Side-chain chemistry of a minibinder against a DUF1893 domain-containing protein

This site on the DUF1893 domain-containing protein from Clostridiales bacterium poses a mixed chemical problem. Its strands and loops present aliphatic side chains alongside accessible backbone groups and basic residues, so a partner has to cover nonpolar surface without leaving polar groups unsatisfied. The partner here is a helical minibinder of 76 residues.

Target sequence: MRDLEIATERLKQSSHSLVIAKQGRILMSRQDGGIRPLFNTLSELGEDMRGSCVADKVIGKAAAALCVLGGVKGVYTPVMSRDAKGLLADNGIIHSTTLLVPGILNKDRSDLCPLEKLTADTDDYKDIYSIVKEFLGRPI

Starting binder: SELREALKRLGIDEEKLREVYREFARKNGMDPDSEELYELVAEEYVEHYDPNASEEENFAALMEVLKALKIYLNYQ

Nothing here is measured: the structures and the effects on binding are all computational predictions.

At the start, binder helix 3 meets the target strand around T98, L99 and L100, with binder E44 and H48 hydrogen-bonding to its backbone. Helix 4 lays A68, L69, I71 and Y72 across a target patch that includes P78, V79, L99 and V101, and binder Y75 reaches from the terminal loop to target G34, V58 and I104. Each variant is built on the best design so far, the incumbent, and compared with it.

1. Introduced into the binder, V65I improves the predicted affinity. This helix 4 position only grazes target T98 and L99 with either side chain, although the backbone of binder L73 gains a hydrogen bond to target R109. The extra carbon may adjust how the helix sits, but the local contacts do not explain the gain. V65I is carried forward.

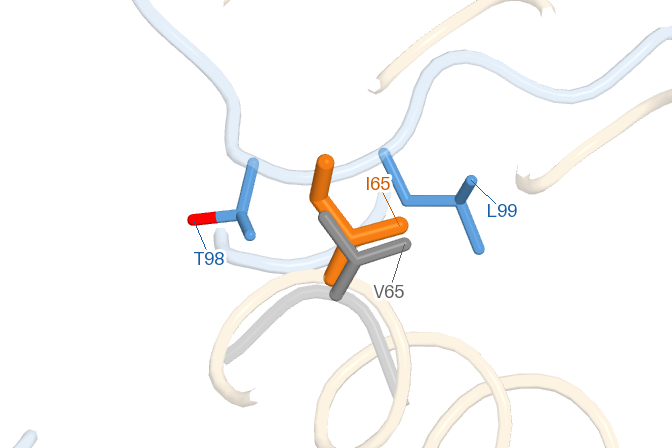
V65I is shown with the old side chain in gray, the new one in orange, and target T98 and L99 in blue. Only one of the repeated predictions is pictured each time, with dashes for its possible hydrogen bonds; only those that persist from model to model count as bonds in the text.

2. In the modelled complex, I71Y+Q76M is a strongly affinity-reducing change. On helix 4, I71 rests on target P78 and V79, whereas the tyrosine lies against target K57 and V58. Terminal residue 76 stays on target K107, and binder Y75 loses target I104. The ring may fit the isoleucine's place poorly, but this variant cannot separate the two mutations.

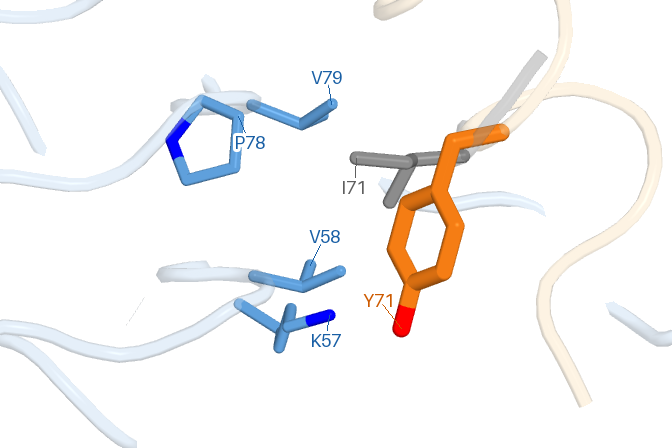
I71Y is shown with target K57, V58, P78 and V79.

3. After Y38F, the binder is predicted to hold the target about as tightly as the incumbent does. Neither ring makes a lasting target contact from this helix 3 position, so the hydroxyl presumably has little to offer the interface. Y38 stays.

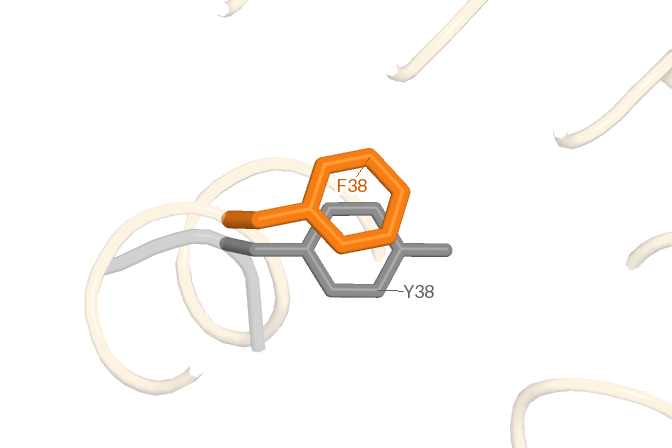
Y38F is shown with no target residue near enough to draw.

4. Relative to the incumbent, Y72L makes a poorer predicted binder. From helix 4, the tyrosine spans target V79, V101 and L105 and hydrogen-bonds to the G103 backbone. Leucine touches target V79 and I104, and its side chain cannot form that bond. Binder L73 also loses its bond to target R109, and Q76 leaves target K107. A new salt bridge from binder E36 to target R109 and contact between I71 and target K57 apparently do not compensate.

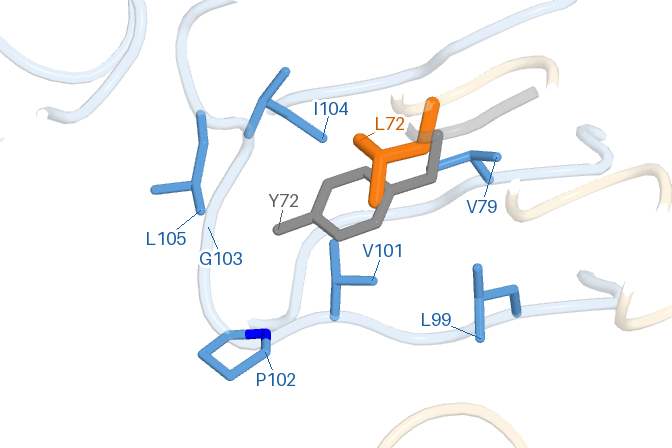
Y72L is shown among target V79, L99, V101, G103, I104 and L105.

5. With I71M in the binder, computed affinity is compromised. Methionine keeps target P78 but gives up V79 and extends to target K57 and V58, much as tyrosine did. This suggests that a compact, branched side chain seated on P78 and V79 is worth more than extra reach.

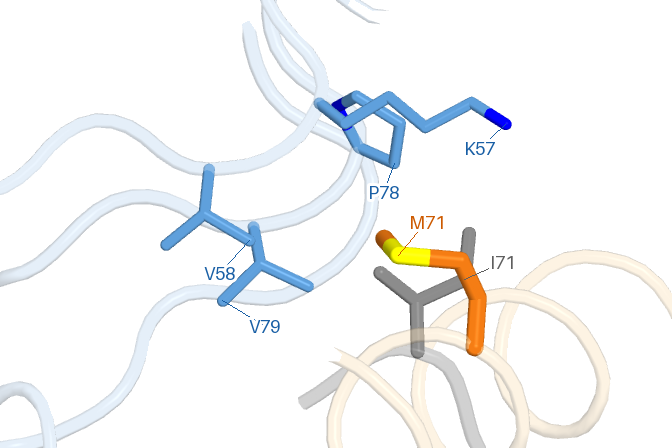
I71M appears beside target K57, V58, P78 and V79.

6. For the complex, I65L+N74Y is predicted to be affinity-neutral. Both mutations lie on helix 4: L65 settles against target T98, and Y74 replaces a hydrogen bond to target R109 with packing. Binder Y75 trades target I104 for K57, while E44 loses its contact with target T98 and its bond to the L100 backbone. Gains and losses may cancel, and neither mutation is kept.

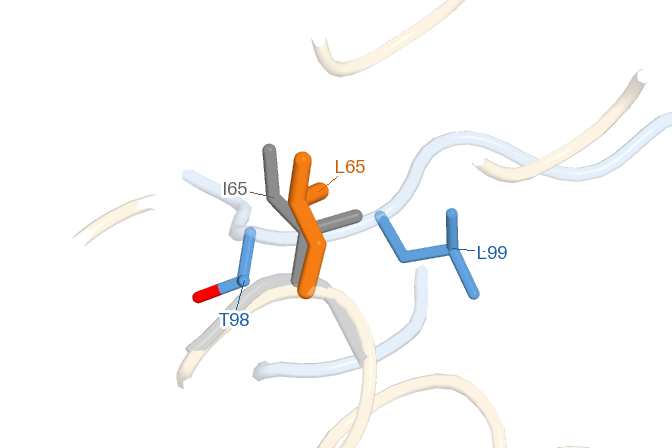
I65L appears beside target T98 and L99.

7. After H48K, the binder is expected to grip the target more tightly than the incumbent does. In the incumbent, this helix 3 histidine only brushes target T97 and T98. Lysine hydrogen-bonds to the T97 backbone and lies against T98. Its flexible chain probably lets the amine reach a carbonyl while the methylenes cover the threonine. H48K joins V65I.

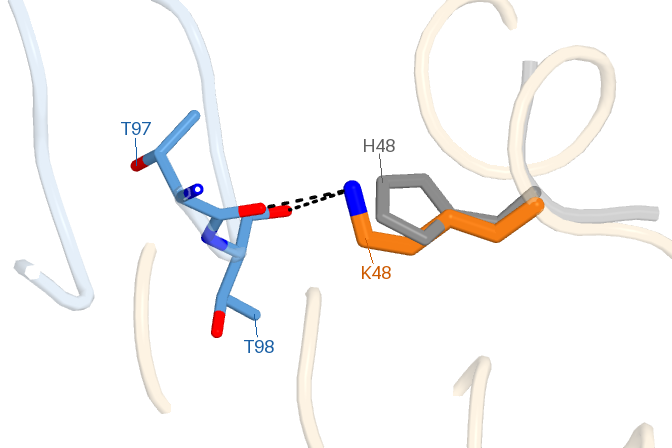
H48K is shown with target T97 and T98.

8. Compared with the new incumbent, E64P+Y75E yields a poorer binder in the prediction. Position 64 skims target T98 either way. In the loop, Y75 covers target V58 and I104, whereas glutamate scarcely reaches target K57 and V58. Lost aromatic packing is a plausible cause, but so is a proline disturbing helix 4.

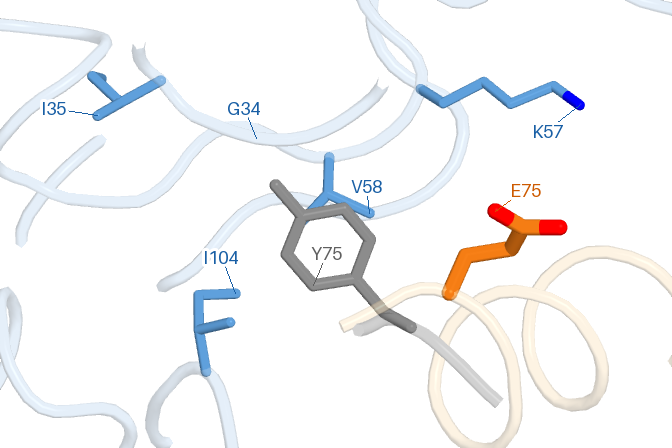
Y75E is shown with target G34, I35, K57, V58 and I104.

9. Introduced together, E44W+A68V severely compromise the predicted affinity. In the incumbent, E44 on helix 3 lies on target T98 and L99 and bonds to the L100 backbone, while A68 on helix 4 nestles against target P78, T98 and L99. The variant cannot be placed reliably on the target, so its contacts are unknown. Both mutations add bulk over the same strand, and either could crowd it.

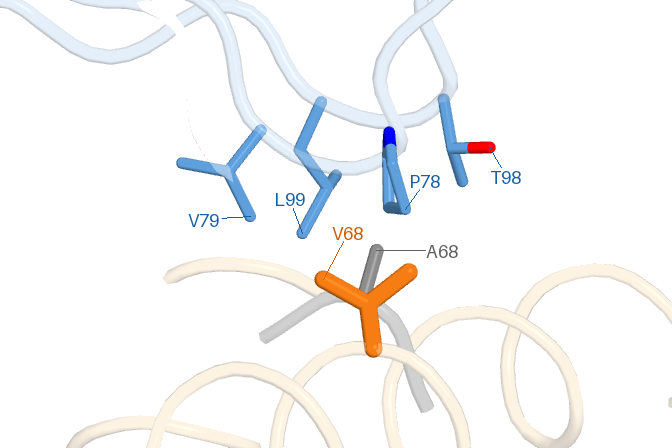
A68V appears with target P78, V79, T98 and L99.

10. In the modelled complex, E43D+E44N is an affinity-enhancing change. On helix 3, residue 43 gives up a marginal contact with target R82. N44 no longer leans on target T98 but keeps L99 and the L100 backbone bond. Binder L40 shifts from target P102 to V101, and Y72 gains target L99. A shorter, neutral amide may let the helices seat better, though neither mutation is tested alone. Both are carried forward.

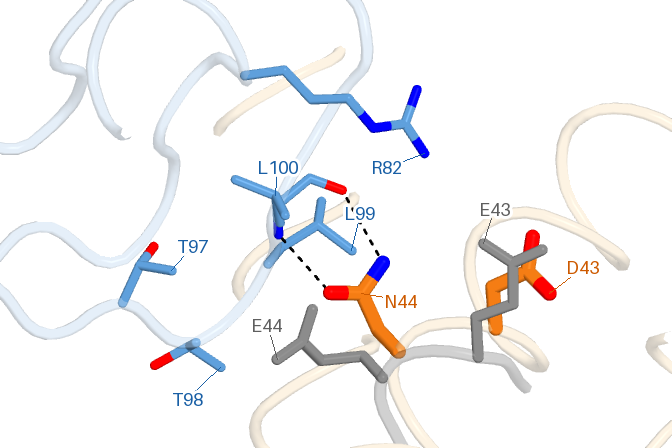
E43D+E44N is shown with target R82, T97, T98, L99 and L100.

11. After E64A, the computed hold on the target is about the same as the incumbent's. Glutamate and alanine alike only graze target T98 from helix 4, so the carboxylate seems to contribute little. E64 stays.

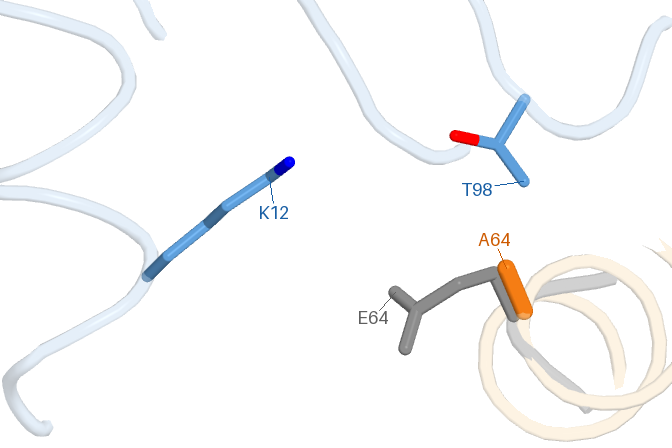
E64A is shown near target K12 and T98.

12. Relative to the incumbent, N74S makes an equivalent predicted binder. In this background the helix 4 asparagine is only at the fringe of target R109, and serine has no persistent target contact. There is apparently little to lose, and the incumbent stands.

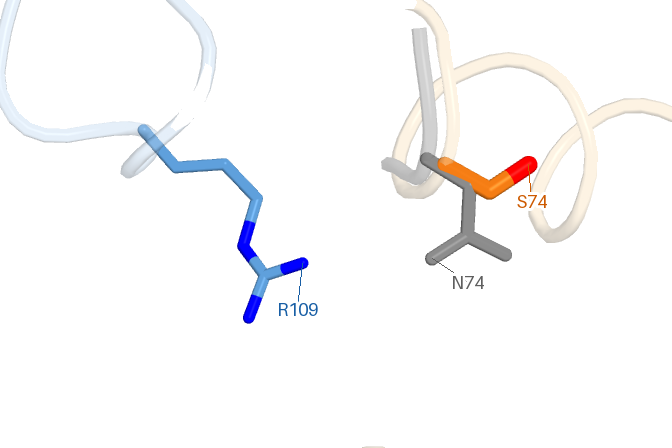
N74S is shown near target R109.

13. Placed in the binder, L40F lowers the predicted affinity sharply. From helix 3, leucine bridges target L99 and V101, while phenylalanine retains only L99. The broad, rigid ring probably cannot follow the contour that the branched leucine fits.

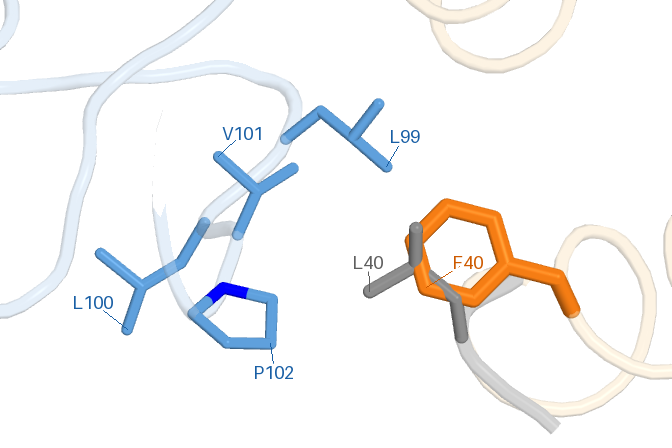
L40F appears with target L99, L100, V101 and P102.

14. For the complex, A68E+I71E is computed to be strongly affinity-reducing. E68 keeps target P78 and T98 but loses L99, E71 makes no stable target contact, and binder Y75 comes off target V58 and I104. Binder D43 gains a salt bridge to target R82, and Y72 a hydrogen bond to the target L105 backbone. These are likely outweighed by lost packing and the cost of putting carboxylates on the nonpolar face of helix 4, though each mutation's share is unresolved.

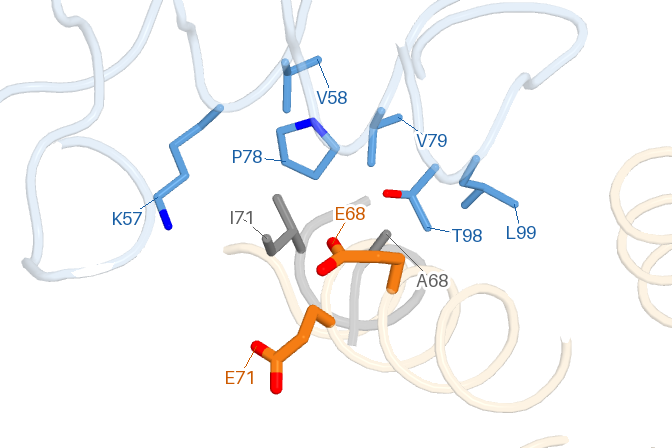
A68E+I71E is shown with target K57, V58, P78, V79, T98 and L99.

15. After N44G, the binder is predicted to hold the target more loosely than the incumbent does. Glycine forfeits both the packing on target L99 and the L100 backbone bond. Binder K48 also slips off target T98, and Y72 off target L99. Small size alone therefore seems insufficient here, and glycine may loosen helix 3 as well.

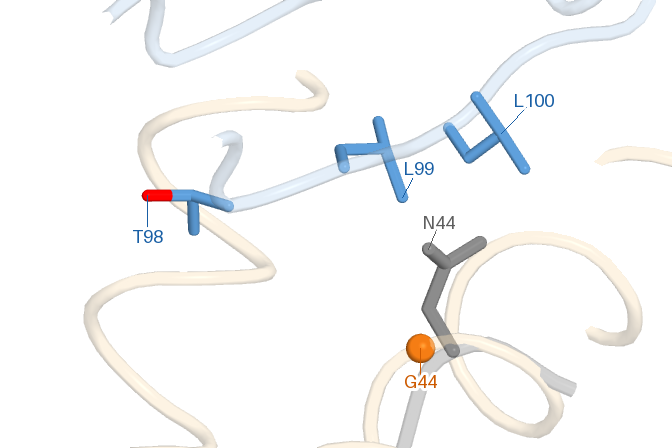
N44G appears beside target T98, L99 and L100.

16. Against the incumbent, L40M makes a weaker modelled binder. Methionine still touches target L99 and V101, but binder Y72 loses its contact with L99. Taken with L40F, this suggests that the shape of leucine matters beyond its hydrophobicity.

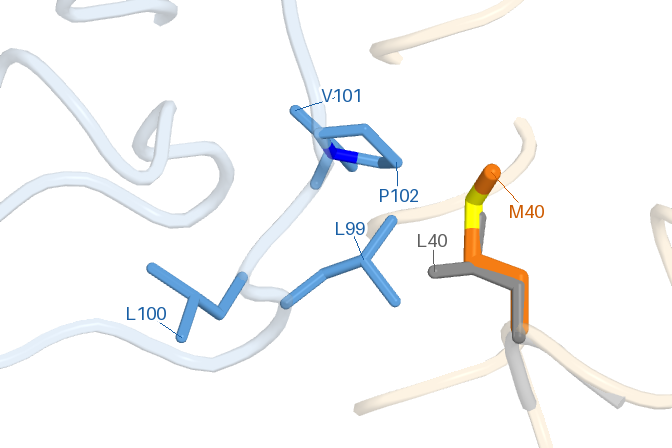
L40M appears with target L99, L100, V101 and P102.

17. Introduced into the binder, L69F reduces the expected affinity. Both side chains rest on target L99 from helix 4, so the contacts leave the result unexplained. The ring may simply be harder to accommodate. L69 stays.

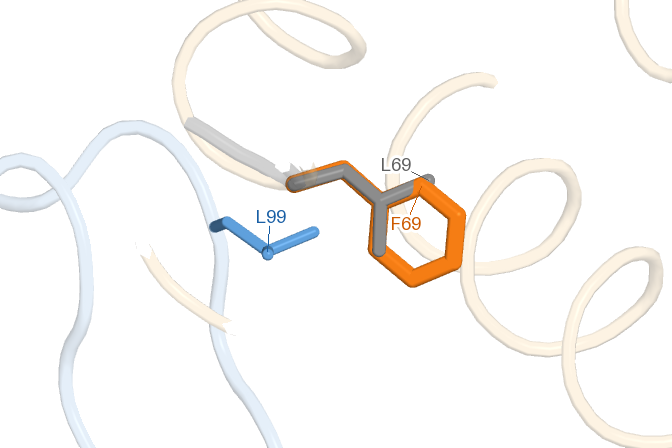
L69F is shown beside target L99.

The best design overall is variant 10, which carries E43D+E44N+H48K+V65I and is predicted to bind far better than the starting design, with a confidently modelled interface.

Final binder: SELREALKRLGIDEEKLREVYREFARKNGMDPDSEELYELVADNYVEKYDPNASEEENFAALMEILKALKIYLNYQ

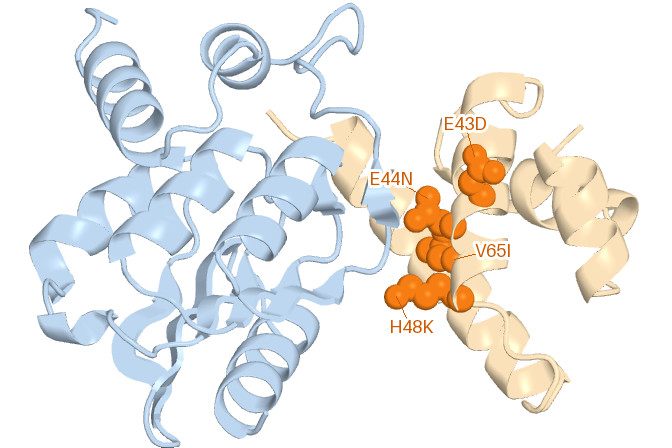
The final complex is shown with the target in pale blue, the binder in pale orange, and the side chains that differ from the start as orange spheres.

The predictions favor a binder that fits closely around target L99 and its nonpolar neighbors while hydrogen-bonding to the nearby backbone. On binder helix 3, that means leucine at 40 for target L99 and V101, a compact polar side chain such as asparagine at 44 for the L100 backbone (favored together with D43), and lysine at 48 for the T97 backbone. On helix 4, they favor isoleucine at 65, leucine at 69, isoleucine at 71 for target P78 and V79, and tyrosine at 72, which combines broad packing with a bond to the target G103 backbone. Keeping binder A68 small and Y75 aromatic also looks preferable, though that evidence comes only from paired mutations.

Binder positions 38, 64 and 74 tolerate the single mutations tried. The predictions disfavor aromatic rings at 40 and 69, methionine at 40 and 71, leucine at 72 and glycine at 44. The paired variants also caution against added bulk at 44 and 68, carboxylates on the nonpolar face, and proline within helix 4.